An arginine stands out on this target: a long, positively charged side chain on a helix, next to greasy and aromatic neighbors, with a second arginine close by. Any binder that settles here has to satisfy charge and grease at once. The target is the DUF86 domain-containing protein from a Flavobacteriales bacterium, and the binder is a small helical protein of 94 residues.

Target sequence: MERLEGFYADILRAIELIEDFLAQGHIDSFEAYTKHAMVRSAVERQLGIIGEAVNQIRKLDPAHPIPEADRIVQFRNRLIHSYDTIDDTFVWPIIQKHLHVLKATIRRALGQ

Starting binder sequence: MTEKELEEMKEVVKEVLKEAGMSDESVEKFLKVVSRLYKKAEKNEDLSDMKIMLSLVLEVFKDIKDEEIKKKQAKNIAKFLKYIEKKLEEEEKQ

Folding the sequences together gives this model.
Amino acid sequence: MERLEGFYADILRAIELIEDFLAQGHIDSFEAYTKHAMVRSAVERQLGIIGEAVNQIRKLDPAHPIPEADRIVQFRNRLIHSYDTIDDTFVWPIIQKHLHVLKATIRRALGQ
Amino acid sequence: MTEKELEEMKEVVKEVLKEAGMSDESVEKFLKVVSRLYKKAEKNEDLSDMKIMLSLVLEVFKDIKDEEIKKKQAKNIAKFLKYIEKKLEEEEKQ
């Protein structure tokens, strides 16, 4: 198994866990996301895993960027480290806007 | 971005700032901050990211029904607007 393919698989698994956490918590709105601290914590962990895998892919294959992954990782990092004046619930609109496109991109990269 | 889209965003920003308890004078100040952000974001990647994030959080804010959550998020967005103002000032000093 190539290391690059392993990192793509890590991203897909993390996306699927995020989807599962939101479904199991019945999280279909910003208000529900705001109220569910365990789901928020679990989602943030998976976004961290995605960010690390994206960094490894960028090192191994700098000629083939993943723009949607970069968008999610960049916004999440800014939310945590730069925009510390807005709370972590605003990860919700980032996920709603970008996660499905990222999933499709990763599945295509894995030949699925 | 059209002028109409910017004016629509400013109306949500007014709502946010009044919910956060800000004076009319502060509201007017931050509406100018939003205009400055939109003008400067074309040539600055950090400001463009802030513009995109602001747009996302304002879109969510419009749909909040729980008043306690709405007030909390209005205060958070007001703090983000202060952060944006600071970054615009830093950019303009260069």

The arginine is target Arg78, and its partner is target Arg71. In the starting model, binder Asp49 forms salt bridges with both and binder Asp46 reaches Arg78. These aspartates sit on the binder's third helix, which also lays nonpolar side chains over target Phe75, Phe90 and Pro93. A loop then passes target Phe30 and Glu31, and the fourth helix runs along target Phe90, Asp87 and Tyr83. The structures and the binding outcomes here all come from a prediction model's confidence in the interface; nothing has been measured in a lab.

Each candidate below changes the template, meaning the best design so far.

### Candidate 1: Leu56Gly + Val57Ala + Asn76Ser

Q: Three binder side chains shrink. On helix 3, Leu56 lies against target Pro93 and Lys97, and Val57 covers Phe90. On helix 4, Asn76 touches Ile86 and hydrogen-bonds to Asp87. Does trimming all three help or hurt?

A: The trio comes out ahead in the prediction and becomes the new template. Gly56 only grazes Pro93, Ala57 still covers Phe90, and Ser76 keeps the hydrogen bond to Asp87 while letting go of Ile86. Nearby, binder Ile77 and Gln73 now reach target Thr89. Smaller side chains may let the helices sit more comfortably, but the edits arrive together, so none can claim the gain.

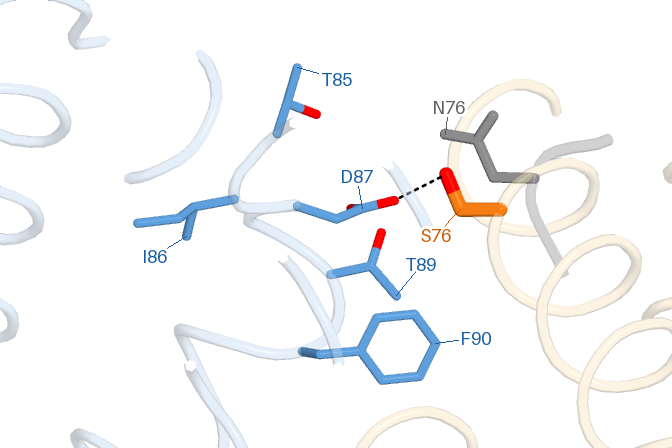
Close-up of Asn76Ser, old side chain in gray and new one in orange, with target residues Thr85, Ile86, Asp87, Thr89 and Phe90 in blue. These views use one predicted model apiece and draw its polar contacts as dashes; some don't hold up in repeat predictions, and the text doesn't count them.

### Candidate 2: Asp46Glu + Ile64Leu + Phe80Ser

Q: Asp46 pairs with target Arg78, Ile64 in the loop rests on Phe30, and Phe80 on helix 4 lies over target Tyr83 and Phe90 while its backbone hydrogen-bonds to Tyr83. What happens when the acid grows longer, the loop residue changes shape and the aromatic ring becomes a small polar group?

A: This combination is computed to be unfavorable, and the template stays. Glu46 keeps the salt bridge and Leu64 even adds contact with Glu31. Ser80 still touches Phe90 but loses both links to target Tyr83. Losing an aromatic surface there is a plausible cause, though the other two edits cannot be ruled out.

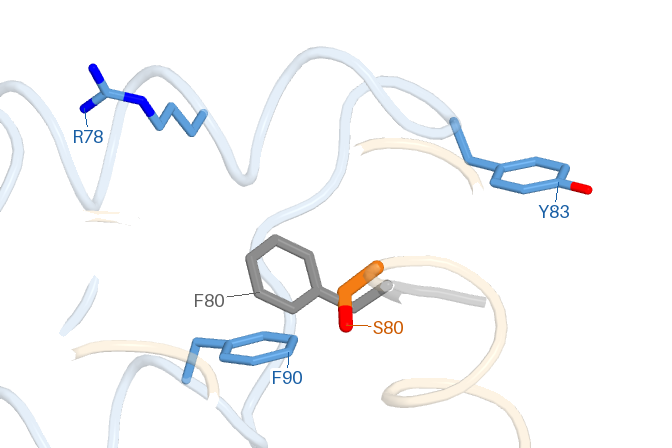
Close-up of Phe80Ser with target residues Arg78, Tyr83 and Phe90.

### Candidate 3: Ser76Trp

Q: Ser76 makes a hydrogen bond to target Asp87, with aromatic Phe90 in the neighborhood. Could a large aromatic side chain make more of this spot?

A: It falls far behind in the prediction, so Ser76 remains. The model no longer places the binder with confidence, which leaves no new contacts to interpret. Tryptophan is much bulkier than serine, and the likeliest explanation is that it does not fit.

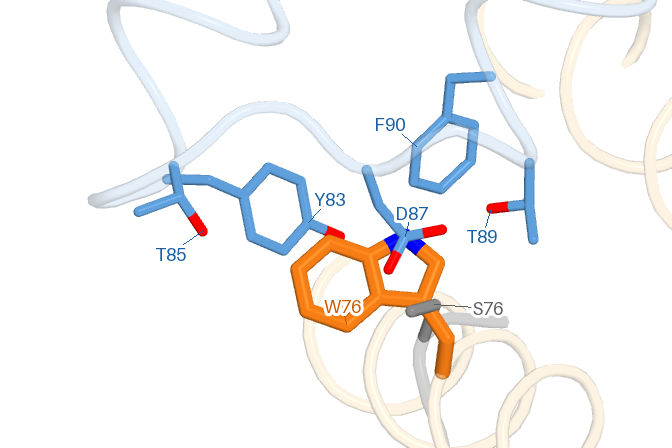
Close-up of Ser76Trp with target residues Tyr83, Thr85, Asp87, Thr89 and Phe90.

### Candidate 4: Ile52Tyr + Lys65Ile

Q: Ile52, on helix 3, nestles against target Arg71 and Phe75. Lys65, in the loop, offers its backbone to Glu31 in a hydrogen bond. Does an aromatic ring at 52, with a greasy side chain at 65, improve matters?

A: The pair comes out behind, and the template is unchanged. Tyr52 stays on Phe75 but leaves Arg71. Ile65 keeps its hydrogen bond, as it can, because the backbone makes it. Replacing lysine also removes a positive charge near the negative Glu31, which may matter, but the two edits are not separated.

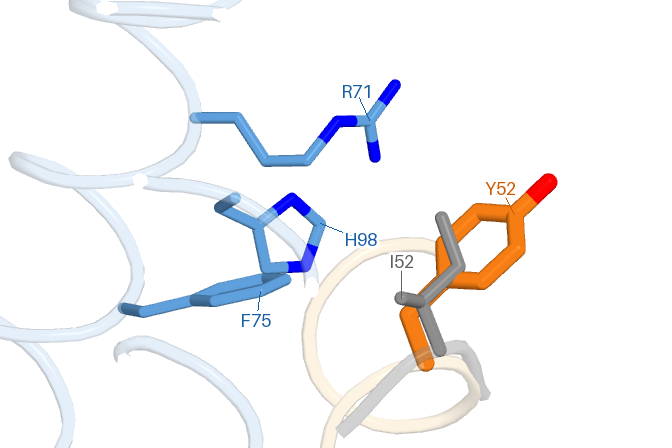
Close-up of Ile52Tyr with target residues Arg71, Phe75 and His98.

### Candidate 5: Ile52Leu + Ile64Asn + Phe80Leu

Q: Here Ile52, against target Arg71 and Phe75, takes on a close relative. Ile64, on Phe30, turns polar. Phe80, over Tyr83 and Phe90, gives up its ring but stays greasy. Is this gentler set tolerated?

A: No: it is computed to be strongly unfavorable, and the template holds. Leu52 keeps both of its contacts. Leu80 keeps its backbone hydrogen bond and Phe90, but no longer rests on the target's Tyr83. Asn64 has no lasting contact at all. A polar side chain is a poor match for Phe30, which may be part of the cost, though the blame is shared among three edits.

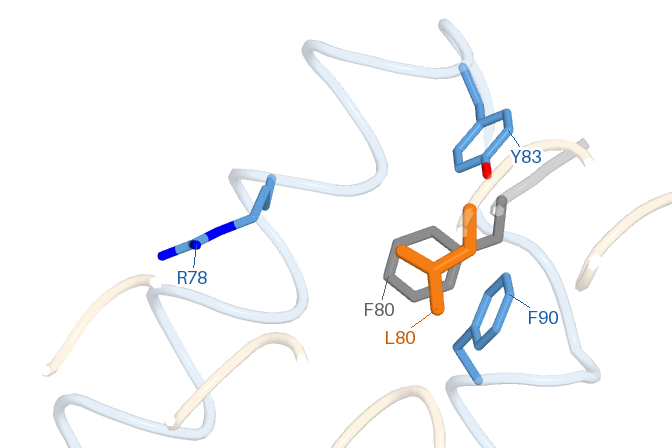
Close-up of Phe80Leu with target residues Arg78, Tyr83 and Phe90.

### Candidate 6: Ile52Thr + Ser76Val + Tyr83Phe

Q: Ile52 again covers target Arg71 and Phe75, and Ser76 hydrogen-bonds to Asp87. The binder's own Tyr83, near the end of helix 4, touches target Arg78 and Ser82 and hydrogen-bonds to Ser82. What if the first gains a hydroxyl and the other two lose theirs?

A: The set comes out behind in the prediction, so nothing is carried forward. Thr52 holds Phe75 but not Arg71. Val76 leans on Asp87 and Phe90, and its backbone hydrogen-bonds to target Tyr83, yet the bond to Asp87 is gone. Binder Phe83 touches only Ser82. Valine and phenylalanine have no hydroxyl to replace those lost hydrogen bonds, which fits the result without proving which edit matters most.

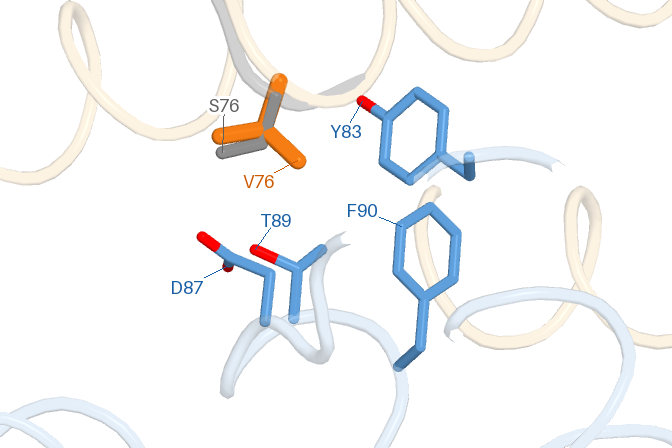
Close-up of Ser76Val with target residues Tyr83, Asp87, Thr89 and Phe90.

### Candidate 7: Gln73Val

Q: Gln73, on helix 4, lies against target Phe30 and Thr89. Would a shorter, nonpolar side chain serve better?

A: It is computed to be favorable, and Val73 joins the template. The valine keeps Phe30 and gives up Thr89, while binder Asp49 regains its salt bridge with Arg78. Since this edit stands alone, the gain belongs to it. A greasy side chain probably suits the aromatic Phe30 better than a polar one.

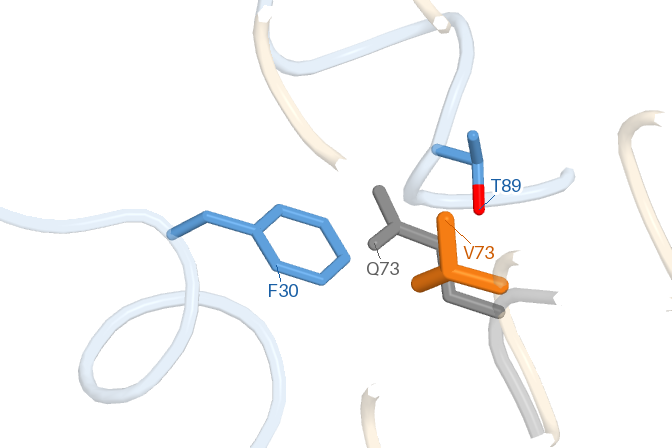
Close-up of Gln73Val with target residues Phe30 and Thr89.

### Candidate 8: Lys72Arg

Q: Lys72, one position earlier on helix 4, has no lasting contact with the target in the current template. Arginine carries the same positive charge. Is this swap harmless?

A: Surprisingly, it lands far behind in the prediction, and Lys72 stays. The binder is no longer placed with confidence. Charge is preserved and no contact was there to lose, so the contacts do not explain this drop.

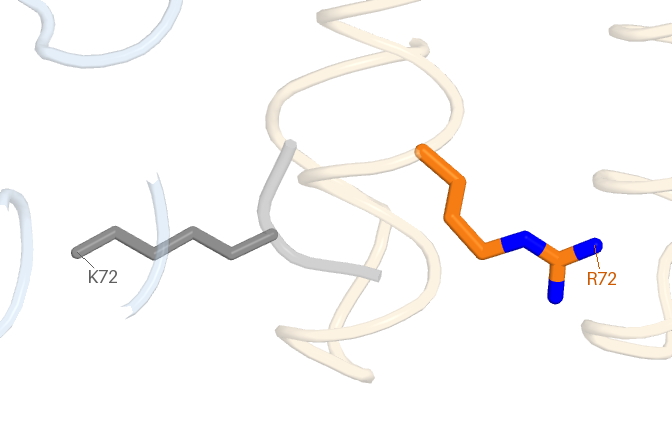
Close-up of Lys72Arg, laid onto the earlier design's pose, with no target residue close enough to be drawn.

### Candidate 9: Ile64Val + Lys75Arg

Q: Ile64, in the loop, rests on target Phe30, while Lys75, on helix 4, touches nothing on the target. What do a slightly smaller greasy residue and a like-charged swap do together?

A: The pair comes out ahead, and both edits enter the template. Val64 covers Phe30 and now Glu31 as well, while Arg75 still has no target contact. Elsewhere, Lys72 gains a salt bridge with target Asp88 and Ser76 reaches Thr89. Valine keeps the nonpolar character that Phe30 seems to favor, but the credit cannot be divided between the two.

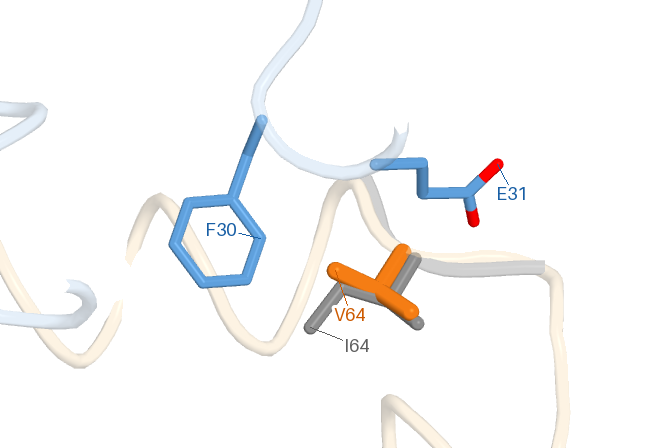
Close-up of Ile64Val with target residues Phe30 and Glu31.

### Candidate 10: Ser76Trp

Q: The template has changed, and Ser76 now touches target Thr89 as well as hydrogen-bonding to Asp87. Does tryptophan find room in this new setting?

A: It is again computed to be strongly unfavorable, and serine is kept. As before, the model finds no trustworthy placement. The same result on two templates strengthens the inference that this position has no space for so large a side chain.

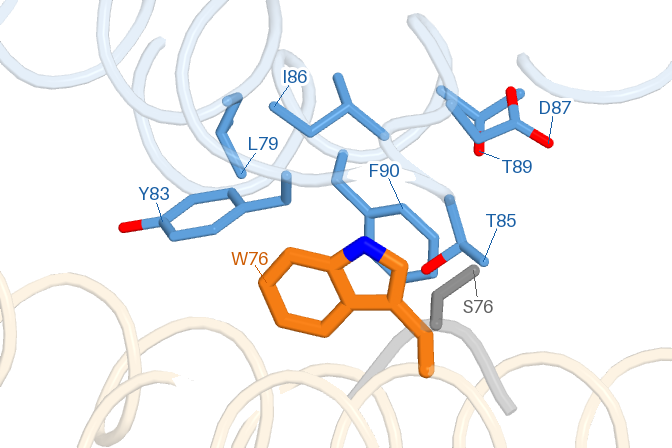
Close-up of Ser76Trp in the later template with target residues Leu79, Tyr83, Thr85, Ile86, Asp87, Thr89 and Phe90.

### Candidate 11: Val73Arg + Lys79Phe

Q: Val73 covers target Phe30, with the acidic Asp87 and Asp88 not far off. Lys79, farther along helix 4, lies against Tyr83. Might an arginine at 73 capture those acids while a phenylalanine at 79 adds grease?

A: Arg73 does capture them, yet the candidate finishes far behind and the template stands. The arginine forms salt bridges with Asp87 and Asp88, hydrogen-bonds to Thr34 and Thr89, and still touches Phe30. Phe79 shifts from Tyr83 to Thr85. Meanwhile Asp49 loses its salt bridge with Arg78, Ile52 leaves Arg71 and Ile69 leaves Phe30. Perhaps the large new side chain wins its contacts at the expense of others, though Phe79 may share the blame.

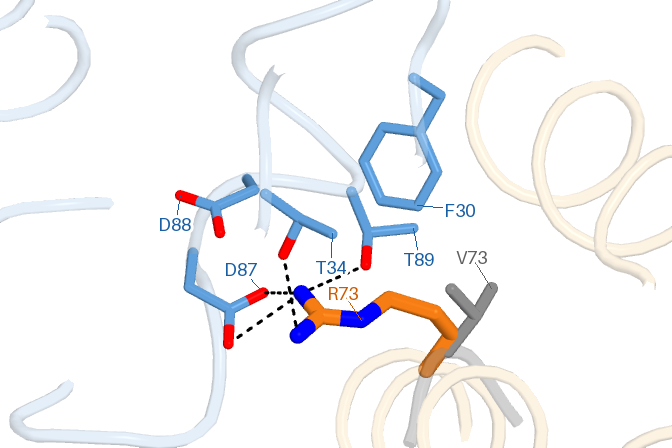
Close-up of Val73Arg with target residues Phe30, Thr34, Asp87, Asp88 and Thr89.

### Candidate 12: Glu59Asp + Val64Trp + Lys79Leu

Q: Glu59, on helix 3, forms a salt bridge with target Lys97. Val64 covers Phe30 and Glu31, and Lys79 lies against Tyr83. Can the site accept a shorter acid, a big aromatic and a greasy replacement for lysine?

A: The prediction puts this one far behind, leaving the template as it was. No reliable arrangement emerges, so the fate of each contact is unknown. Tryptophan is far larger than valine and may crowd the loop, but this candidate cannot single it out.

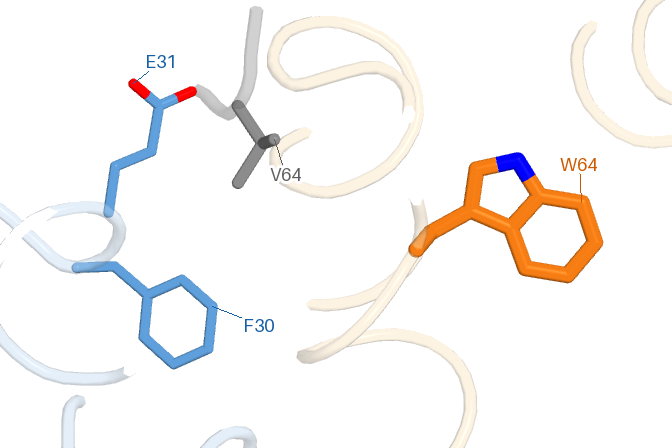
Close-up of Val64Trp, laid onto the earlier design's pose, with target residues Phe30 and Glu31.

### Candidate 13: Lys65Tyr + Ile77Tyr

Q: Lys65 hydrogen-bonds to target Glu31 through its backbone, and Ile77, on helix 4, just brushes Thr89 and Phe90. Do two tyrosines add useful surface?

A: They are computed to be strongly unfavorable, and neither is kept. Once more the binder has no dependable position. The added bulk may be hard to house, but the lost pose hides which tyrosine is responsible.

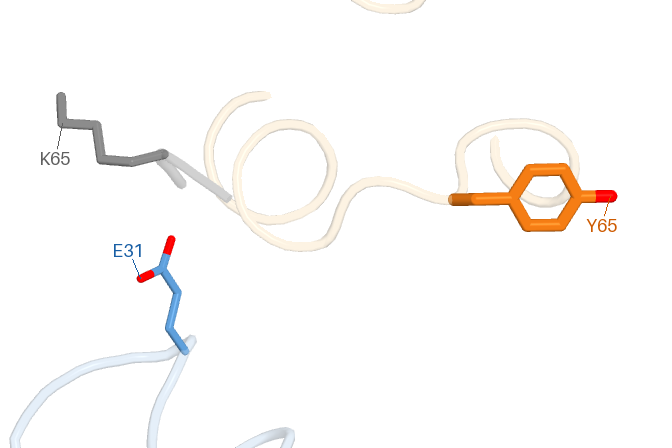
Close-up of Lys65Tyr, laid onto the earlier design's pose, with target residue Glu31.

### Candidate 14: Asp49Tyr + Val60Ser + Lys79Tyr

Q: Asp49 bridges target Arg71 and Arg78 and touches Phe75. Val60, also on helix 3, covers Phe30 and Pro93, and Lys79 rests on Tyr83. What if the acid becomes aromatic, the valine polar and the lysine a tyrosine?

A: This set drops far behind in the prediction, and the template remains. Tyr49 lies over Arg71, Gln74 and Phe75, but both salt bridges vanish. Ser60 keeps Phe30 and loses Pro93, while Tyr79 finds no steady partner. Tyrosine lacks the negative charge that paired with the arginines, a likely part of the loss, although three edits changed at once.

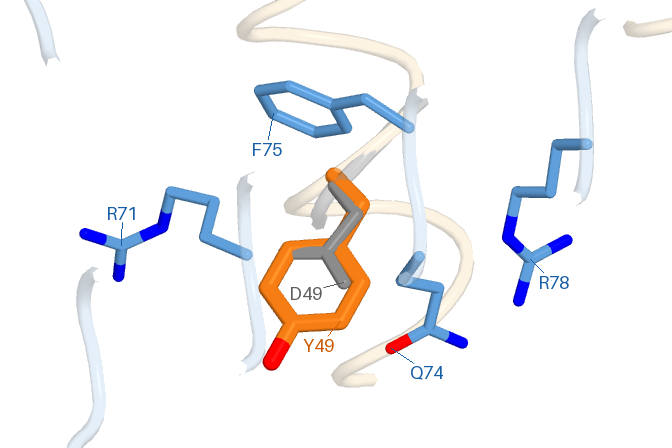
Close-up of Asp49Tyr with target residues Arg71, Gln74, Phe75 and Arg78.

### Candidate 15: Met50Gln + Val73Gln

Q: Met50, on helix 3, lightly touches target Arg78, and Val73 covers Phe30. One edit makes position 50 polar; the other returns position 73 to its original glutamine. Does the template miss the valine?

A: The pair comes out behind, so both original template residues stay. Gln50 makes only slight contact with Gln74 and Arg78, and Gln73 still lies on Phe30. However, Asp46 and Asp49 both lose their salt bridges with Arg78. The result agrees with the earlier preference for a nonpolar residue at 73, though Gln50 may contribute.

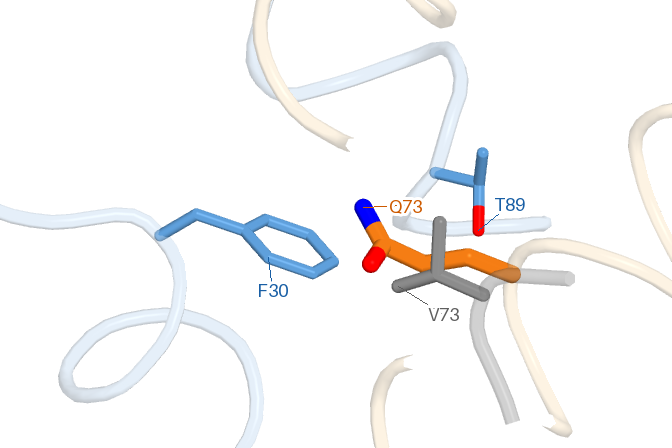
Close-up of Val73Gln with target residues Phe30 and Thr89.

### Candidate 16: Lys43Arg

Q: Lys43 sits on helix 2, away from the target. Does exchanging it for another positively charged residue register at all?

A: It is computed to be neutral, about level with the template, and is not carried forward. Arg43 touches nothing on the target either; the one recorded change is that Ser76 no longer reaches Thr89. Similar charge and no direct contact fit so small an effect.

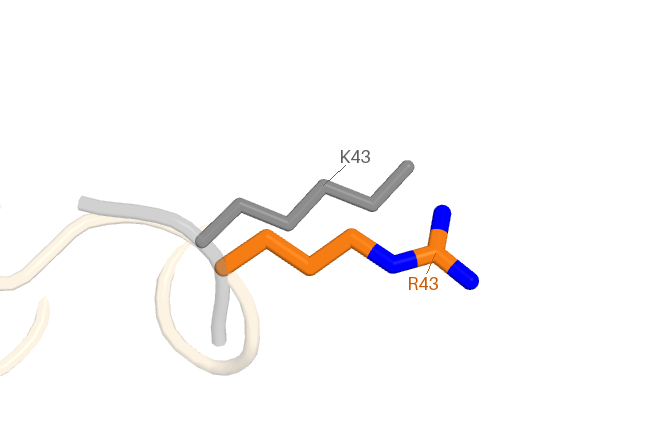
Close-up of Lys43Arg, with no target residue close enough to be drawn.

### The final design

The best design is therefore the template from candidate 9, which carries Leu56Gly, Val57Ala, Ile64Val, Gln73Val, Lys75Arg and Asn76Ser. It is predicted to be far better than the starting binder.

Final binder sequence: MTEKELEEMKEVVKEVLKEAGMSDESVEKFLKVVSRLYKKAEKNEDLSDMKIMLSGALEVFKDVKDEEIKKKVARSIAKFLKYIEKKLEEEEKQ

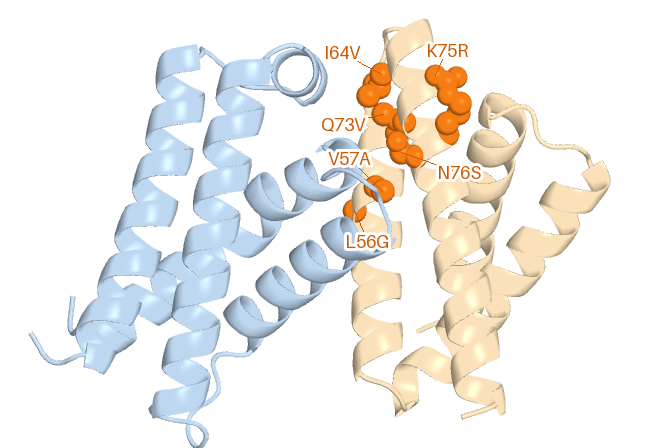
The whole final complex, target in pale blue and binder in pale orange, with the side chains that differ from the start shown as orange spheres.

### What this target wants from a binder

The predictions favor acids facing the arginines: Asp46 toward target Arg78, and Asp49 toward both Arg71 and Arg78. Glu59 offers a similar match to Lys97. Around target Phe30, they favor compact, nonpolar residues at 60, 64 and 73. The evidence is clearest at 73, where valine beats glutamine on its own, and arginine fares badly in company despite its many new contacts.

Position 76 favors a small side chain that can hydrogen-bond to Asp87; tryptophan fails there twice, alone each time. Ile52 against Arg71 and Phe75, and Phe80 over target Tyr83 and Phe90, are best left alone, since every set that alters them falls behind, though always alongside other edits. Lys72 should also stay, even though the reason arginine fails there is unclear.

The things to avoid are large side chains in tight places, polar ones against Phe30, and any trade that gives up the arginine salt bridges. A longer list of contacts is not by itself a better predicted binder.